Mutating a nanobody against a DUF309 protein

The target was a DUF309 domain-containing protein from Chloroflexota.

Target sequence: MNADCDGKLPPKVLEGLRLFNEKQFFESHEELEDAWREERGQIRSLYQGVLQAAVTYFHISRGNYEGGVKMHERCMKLLKDYPDVCRGINVGKLKRDLEAVNEELKRLGEERVKEFDQSLFKDLEWNEKRLWLCDRCGTQMHEKNCKVTCPNCGNRFDCSDLNLYFD

Starting nanobody, numbered sequentially rather than by an antibody scheme: EVQLVESGGGLVQAGGSLRLSCAASGSILNSYPKRWYRQAPGKQRELVASILDNGTTNYVDSVKGRFTISRDNAENTLYLQMNSLKPEDTAVYYCWDVDITYYLKQYWGQGTQVTVSS

Modelled complex:
């Protein structure tokens, strides 16, 4: 797979992620949608997936059951084929958080959507630099000058030698 | 099909006042929030003021204390009172609304010109 997960996040994406974690889901989606409109490459579907996660939480927070269910389905369709980390975003965690939200939403049903426990809206995790996970212990590795070391077990490599999606 | 129509723009001397109005030609079922934007020549469109369904307002710093956003729910009309106008307020002003029922459908007015002369 030749997903463009190695690039940096644009400033509007970073602002959208910060707004998401401030629970400003409508405003988060606006920044992410602008970034999505500006992006010409396939990576734009990552931004679209994250903005649809924001819209999912927005609808639920406003008591819109059908909007929450429909947008969750669209969001997961976009995110399903992304690796657990893409452009520093922990997409794996986002997918798990979205599933937990959808399970609770469906358990409550339309009549009880206003009872939704909004503490289930967990924070996005991201690093403005490429996120490296140690293949020995799973700890997030430290990167400096393209030297990547695990602070837990001492594993290391040069980041140019470890592109996981060479053809 | 909803259309937003702005009015009240024009030419005014620095220090003067204008009141912009935005009337919707139809019903927006679930509106949240309502906004005024402006676009000066050669610049990107910028947010000026926002009002939420609970009445909370926000303004860009350059207009705080001079501009007031308000709405009349009965008339489905959004207002922007602009006082102490400056030449840098010269722009096309747009009202903006959104239907948040499902896909967050946005609506833009055609714009009204505000020109502030020194």

All structures here were computed, so every effect on binding is a prediction and not a measurement.

Step 1 introduced Asn54Asp in the binder's CDR2 loop and Ile100Thr in CDR3, giving a large predicted gain. Position 54 had no stable contact with the target before or after, and the smaller, more polar Thr100 rested against the target's Phe58 as isoleucine had. These contacts did not explain the gain or show which mutation mattered. Both were carried forward in the running best.

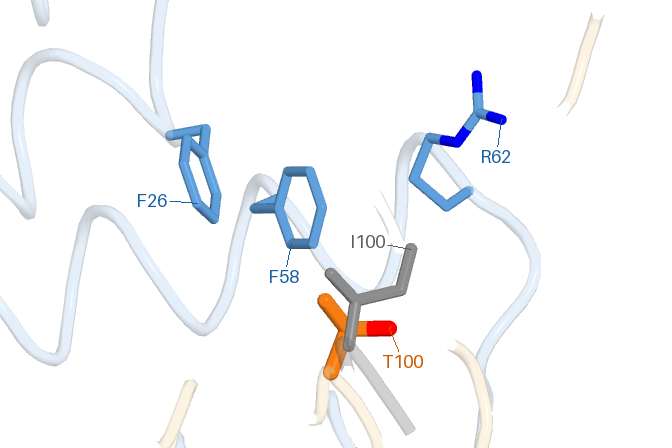
Ile100Thr near target Phe26, Phe58 and Arg62, with the old side chain gray, the new one orange and target residues blue. Only one of the repeated predictions is pictured each time, with dashes for its possible hydrogen bonds; the text counts only contacts that most of the models share.

Step 2 combined Tyr32Ala in CDR1 with Thr100Ile and Tyr102Gln in CDR3, and came out far behind in the prediction. The variant could not be placed reliably on the target. Previously, Tyr32 had lain against target Phe58 and Arg62, while Tyr102 had hydrogen-bonded to target Glu66 and packed along Glu66, Gly67 and Lys70. Removing both rings probably cost considerable packing surface, though the step also undid part of step 1.

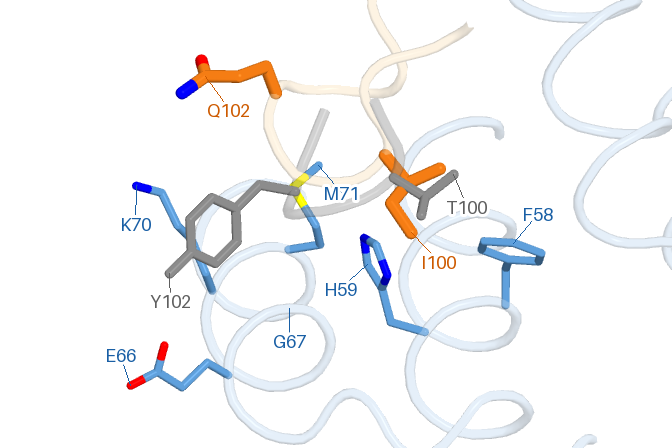
Thr100Ile and Tyr102Gln, superimposed on the earlier pose, near target Phe58, His59, Glu66 and Lys70.

In step 3, Pro33Ala in CDR1 and Asn58Thr in CDR2 made a better predicted binder. Alanine gave up the proline's contact with target Phe26, and the binder's position 58 made no lasting contact in either form. Replacing a rigid proline may have let the loop settle differently, but the contacts themselves offered no explanation. Both mutations joined the running best.

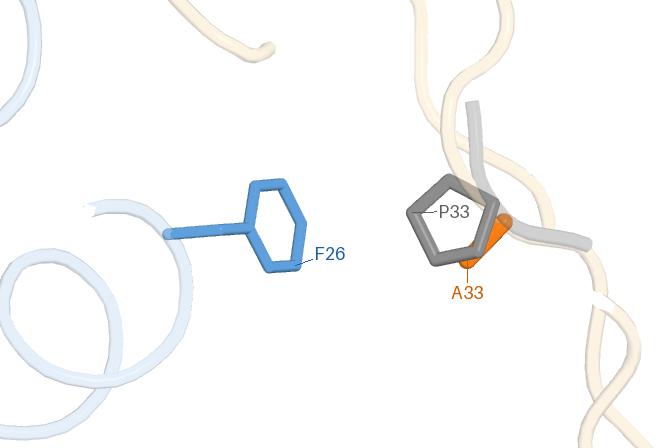
The binder's Pro33Ala beside target Phe26.

Step 4 paired Thr100Met with Tyr102Thr, for a predicted loss. The longer Met100 kept the contact with target Phe58, reached Arg62 and made a backbone hydrogen bond to Asn64, while the binder's Thr101 lost its own bond to that residue. Thr102 retained a backbone hydrogen bond to target His59 but none of tyrosine's contacts with Glu66, Gly67 and Lys70. Lost packing along that helix may have outweighed what methionine added.

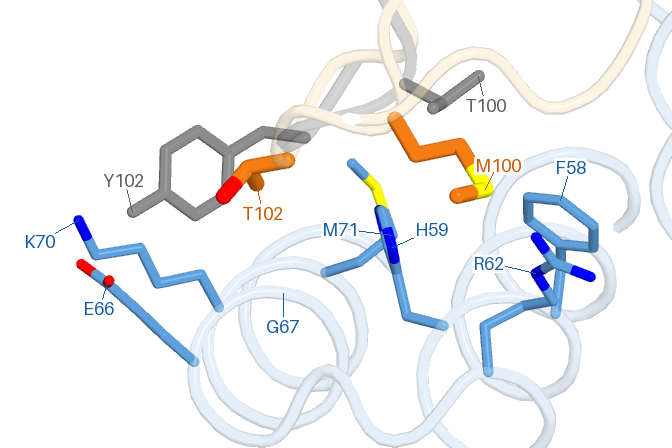
Tyr102Thr and Thr100Met with target Phe58, His59, Arg62, Glu66 and Lys70.

Step 5 brought together Asp53Ile in CDR2 with Thr101Asp and Tyr103Phe in CDR3, and the result was a poorer predicted binder. Uncharged isoleucine could not keep Asp53's salt bridge to target Arg62. The backbone hydrogen bond at position 101 moved from target Asn64 to His59. Phe103 still lay against target Met71 and Arg74 but, lacking a hydroxyl, no longer hydrogen-bonded to the arginine. The broken salt bridge was a plausible cause, although it was not tested alone.

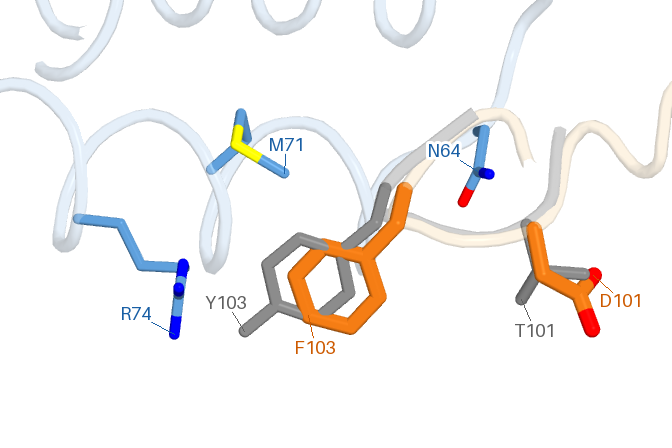
Tyr103Phe and Thr101Asp with target Asn64, Met71 and Arg74.

Step 6, Tyr102Thr with Gln106Phe, produced a large predicted loss. The nanobody sat differently on the target, and neither new CDR3 residue held a stable contact. Gone were Tyr102's interactions, including its backbone bond to target His59, and Gln106's faint touch on target Glu33. Tyr102Thr had kept that backbone bond in step 4, so the rearrangement seemed to depend on the combination of mutations.

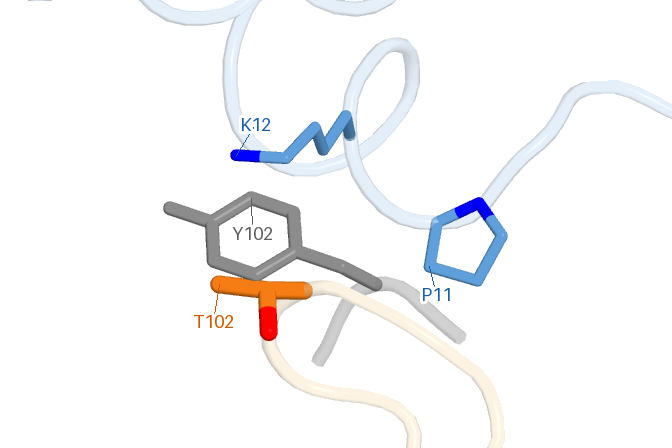
Tyr102Thr near target Pro11 and Lys12, with the old binder superimposed on the new pose.

With Tyr103Phe, Leu104Thr and Gln106Val, all in CDR3, step 7 came out behind in the prediction. Leu104 had nestled among the target's Phe26, His29, Val55 and Phe58, whereas threonine reached only Phe26. A short, polar side chain was probably a poor filler for this largely hydrophobic patch. Phe103 again kept its packing without the hydrogen bond, and Val106 made no lasting contact. A new hydrogen bond from binder Tyr32 to target Glu27 did not make up the difference.

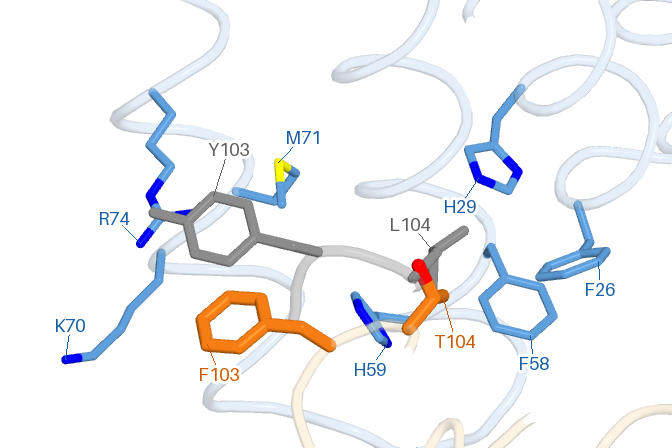
Leu104Thr and Tyr103Phe with target Phe26, His29, Phe58, Met71 and Arg74.

Step 8 tested Thr101Val and Leu104Tyr, yielding a much poorer predicted binder. Val101 only grazed target Asn64, without the backbone hydrogen bond. Tyr104 touched target Phe26 and His29 but lost Val55 and Phe58, suggesting that a long, flat ring could not settle where branched leucine had. The binder's Tyr32 gained packing and a hydrogen bond with target Glu27, a reminder that new contacts can accompany an overall loss.

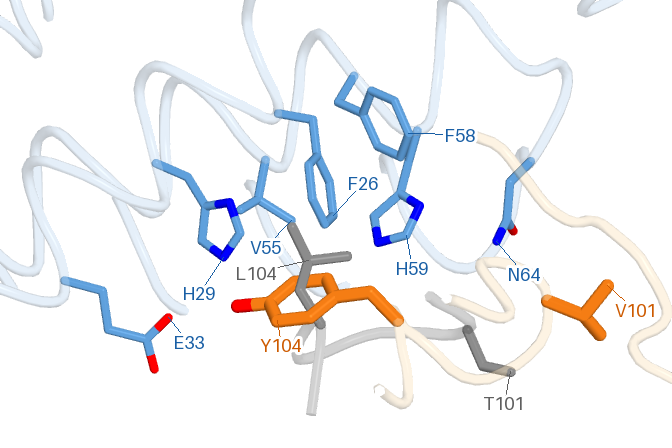
Leu104Tyr and Thr101Val with target Phe26, His29, Val55, Phe58 and Asn64.

Step 9 combined Ile28Thr in CDR1 with Lys105Arg and Gln106Ser in CDR3, and came out ahead in the prediction. Positions 28 and 105 had no persistent target contact before or after, and serine dropped glutamine's marginal contact with target Glu33. Nothing in these contacts accounted for the gain, though an indirect effect on loop shape was possible. All three mutations entered the running best.

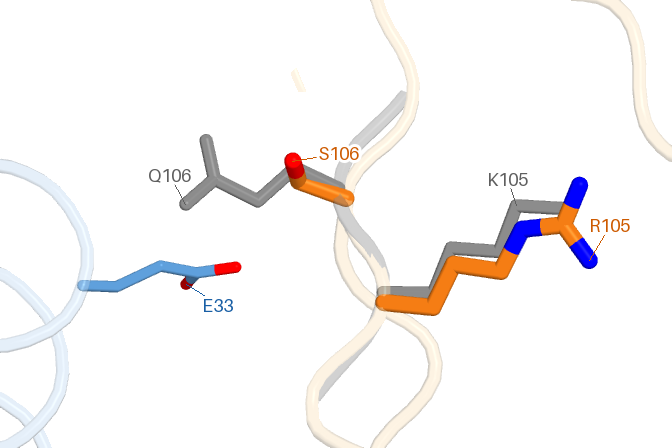
Gln106Ser and Lys105Arg with target Glu33.

In step 10, Arg35Val in CDR1 went in with Thr101Tyr and Tyr103Glu, and the predicted loss was large. No dependable model of the complex emerged, leaving only the old contacts as clues. Valine could not replace Arg35's salt bridge to target Glu30. Glutamate put a charge where Tyr103's ring had covered target Met71 and Arg74, and Tyr101 added bulk at the backbone link to target Asn64. Any of these could have contributed.

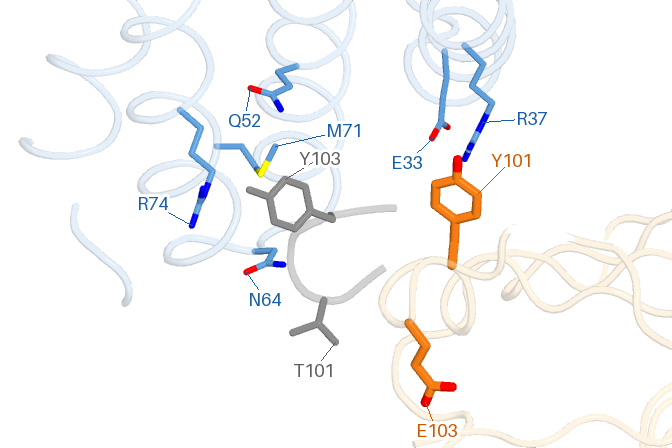
Thr101Tyr and Tyr103Glu, superimposed on the earlier pose, near target Gln52, Asn64, Met71 and Arg74.

Step 11 made the CDR3 mutations Val98Gln and Tyr102Phe, and fell far behind in the prediction. Gln98 still touched target Phe26, but brought a polar amide to an aromatic surface that valine had met with hydrocarbon. Phe102 kept the backbone bond to target His59 and the packing on Gly67 and Lys70, while trading Glu66 for Met71 and Arg74. Either the polarity at 98 or the shifted ring at 102 might have been responsible.

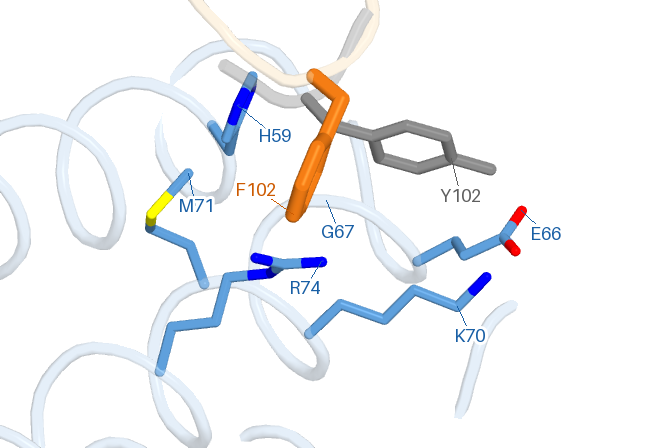
Tyr102Phe with target His59, Glu66, Gly67, Lys70, Met71 and Arg74.

Step 12 changed CDR1 through Tyr32Phe and Arg35Tyr, making a much poorer predicted binder. Its position on the target was uncertain. In the running best, Tyr32 lay against target Phe26, Phe58 and Arg62, packing that phenylalanine could in principle preserve. Tyrosine at 35, however, had no positive charge to pair with target Glu30. That made the lost salt bridge the likelier cause, without proving it.

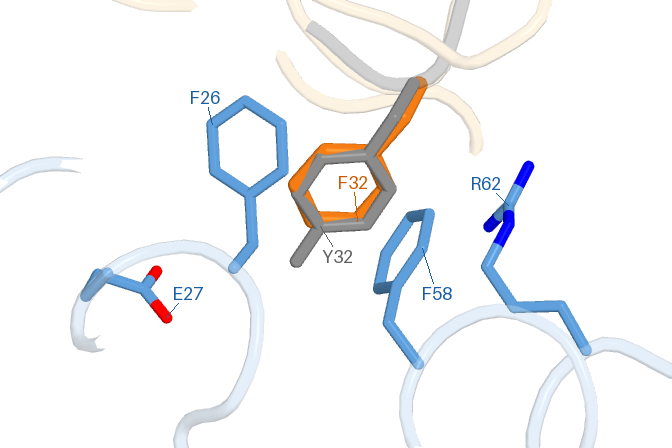
Tyr32Phe, superimposed on the earlier pose, near target Phe26, Glu27, Phe58 and Arg62.

Step 13 joined Tyr32Phe to Trp96Ala and Thr100Ser in CDR3, for a large predicted loss. Phe32 kept the same target partners as tyrosine. Alanine lost Trp96's contact with target Phe26, although binder Arg35 now leaned on that ring. Ser100 exchanged packing on target Phe58 for backbone hydrogen bonds to His59 and Asn64. Removing tryptophan's broad indole and threonine's methyl group probably left the target's phenylalanines less well covered.

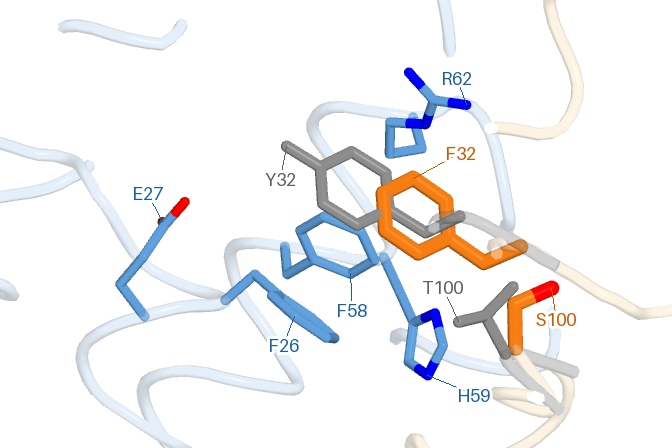
Tyr32Phe and Thr100Ser with target Phe26, Phe58, His59 and Arg62.

Step 14, Tyr102Val with Tyr103Leu, came out about level in the prediction, and the running best stayed unchanged. Val102 kept the backbone bond to target His59 and packed against Lys70 and Met71, while Leu103 still met target Met71 and Arg74. The tyrosines' hydrogen bonds to target Glu66 and Arg74 both disappeared at little apparent cost. This suggested that nonpolar packing could suffice here, and that missing hydroxyls alone were a weak explanation for earlier losses.

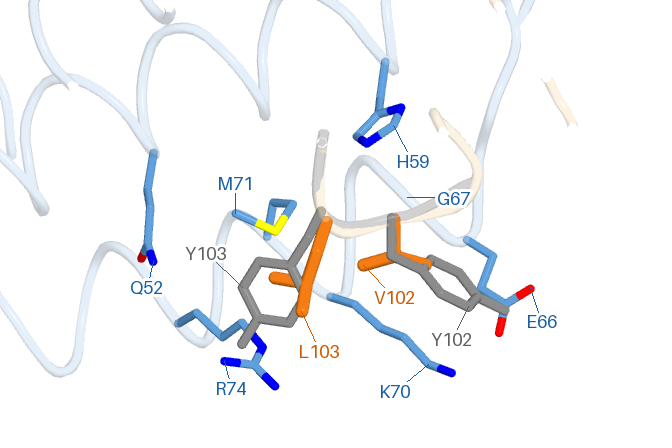
Tyr102Val and Tyr103Leu with target His59, Glu66, Lys70, Met71 and Arg74.

In step 15, Trp96Phe and Leu104Tyr left the design far behind in the prediction. No bound arrangement could be modelled with confidence. Both original residues had pressed on target Phe26, and the mutations shrank one while enlarging the other. The result agreed with step 8 in suggesting that tyrosine fitted poorly at 104, but the smaller ring at 96 may also have mattered.

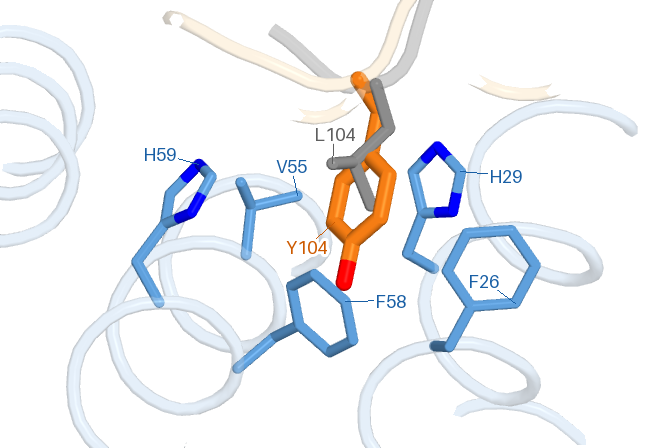
Leu104Tyr, superimposed on the earlier pose, near target Phe26, His29, Val55 and Phe58.

Step 16 introduced Thr100Tyr and Thr101Leu, and gave a poorer predicted binder. Tyr100 lost the contact with target Phe58 and merely brushed His59, Arg62 and Asn64. The backbone bond at 101 switched from target Asn64 to His59. Elsewhere, binder Tyr102 picked up target Met71, and binder Leu104 picked up target His59. The bulkier pair appeared to have nudged CDR3 into a less favorable fit.

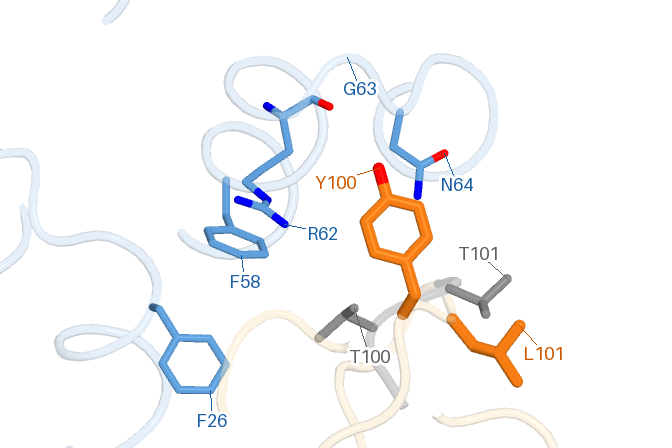
Thr100Tyr and Thr101Leu with target Phe58, Arg62, Gly63 and Asn64.

Step 17 paired Val98Tyr with Thr100Arg, and brought a large predicted loss. The variant had no trustworthy placement on the target. Compact Val98 and Thr100 had sat against target Phe26 and Phe58, respectively. Their much larger replacements may have crowded that surface, with arginine also bringing a positive charge near the target's Arg62.

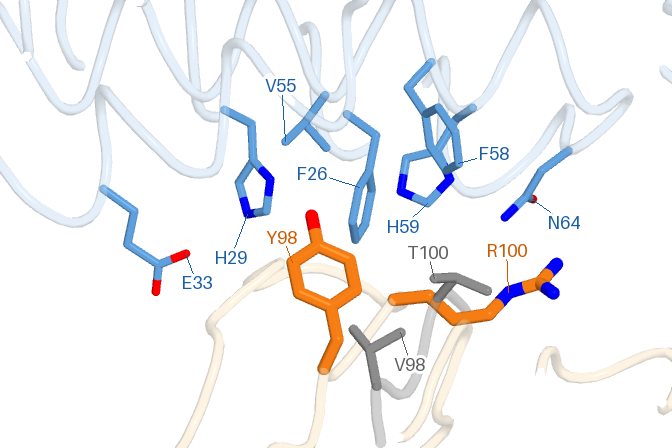
Thr100Arg and Val98Tyr, superimposed on the earlier pose, near target Phe26, His29, Phe58 and Asn64.

The best design overall was the one from step 9, a far better predicted binder than the start, with a confidently modelled interface. It carried Ile28Thr, Pro33Ala, Asn54Asp, Asn58Thr, Ile100Thr, Lys105Arg and Gln106Ser.

Final sequence: EVQLVESGGGLVQAGGSLRLSCAASGSTLNSYAKRWYRQAPGKQRELVASILDDGTTTYVDSVKGRFTISRDNAENTLYLQMNSLKPEDTAVYYCWDVDTTYYLRSYWGQGTQVTVSS

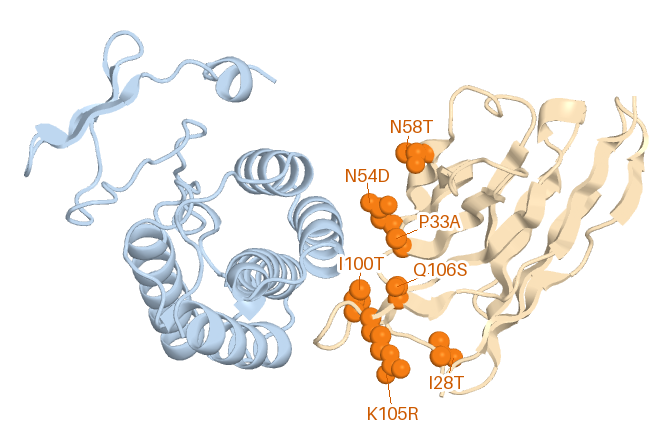
The whole final complex, with the target pale blue, the binder pale orange and side chains that differ from the start as orange spheres.

The predictions favored a binder that covered the target's Phe26 and Phe58 with closely fitting side chains: aromatic residues at 32 and 96, compact valine at 98, threonine at 100, and leucine at 104, which also reached target His29 and Val55. Around this patch they favored complementary charges, with binder Arg35 paired to target Glu30 and binder Asp53 to target Arg62. Backbone hydrogen bonds tied binder Thr101 to target Asn64 and binder Tyr102 to target His59. Positions 102 and 103 appeared to need side chains that packed on the target helix bearing Lys70, Met71 and Arg74, where the tyrosines and a valine and leucine pair did about equally well.

The predictions disfavored designs that removed either salt bridge, cut the ring at 32 or 96 down to alanine, put bulk at 98 or 100, replaced Thr101 or Leu104, or placed nonaromatic polar residues at 102 or 103. Because mutations always came in groups, these preferences remained inferences. The predicted gains came from steps that kept the central contacts while changing mostly residues with little or no direct contact with the target.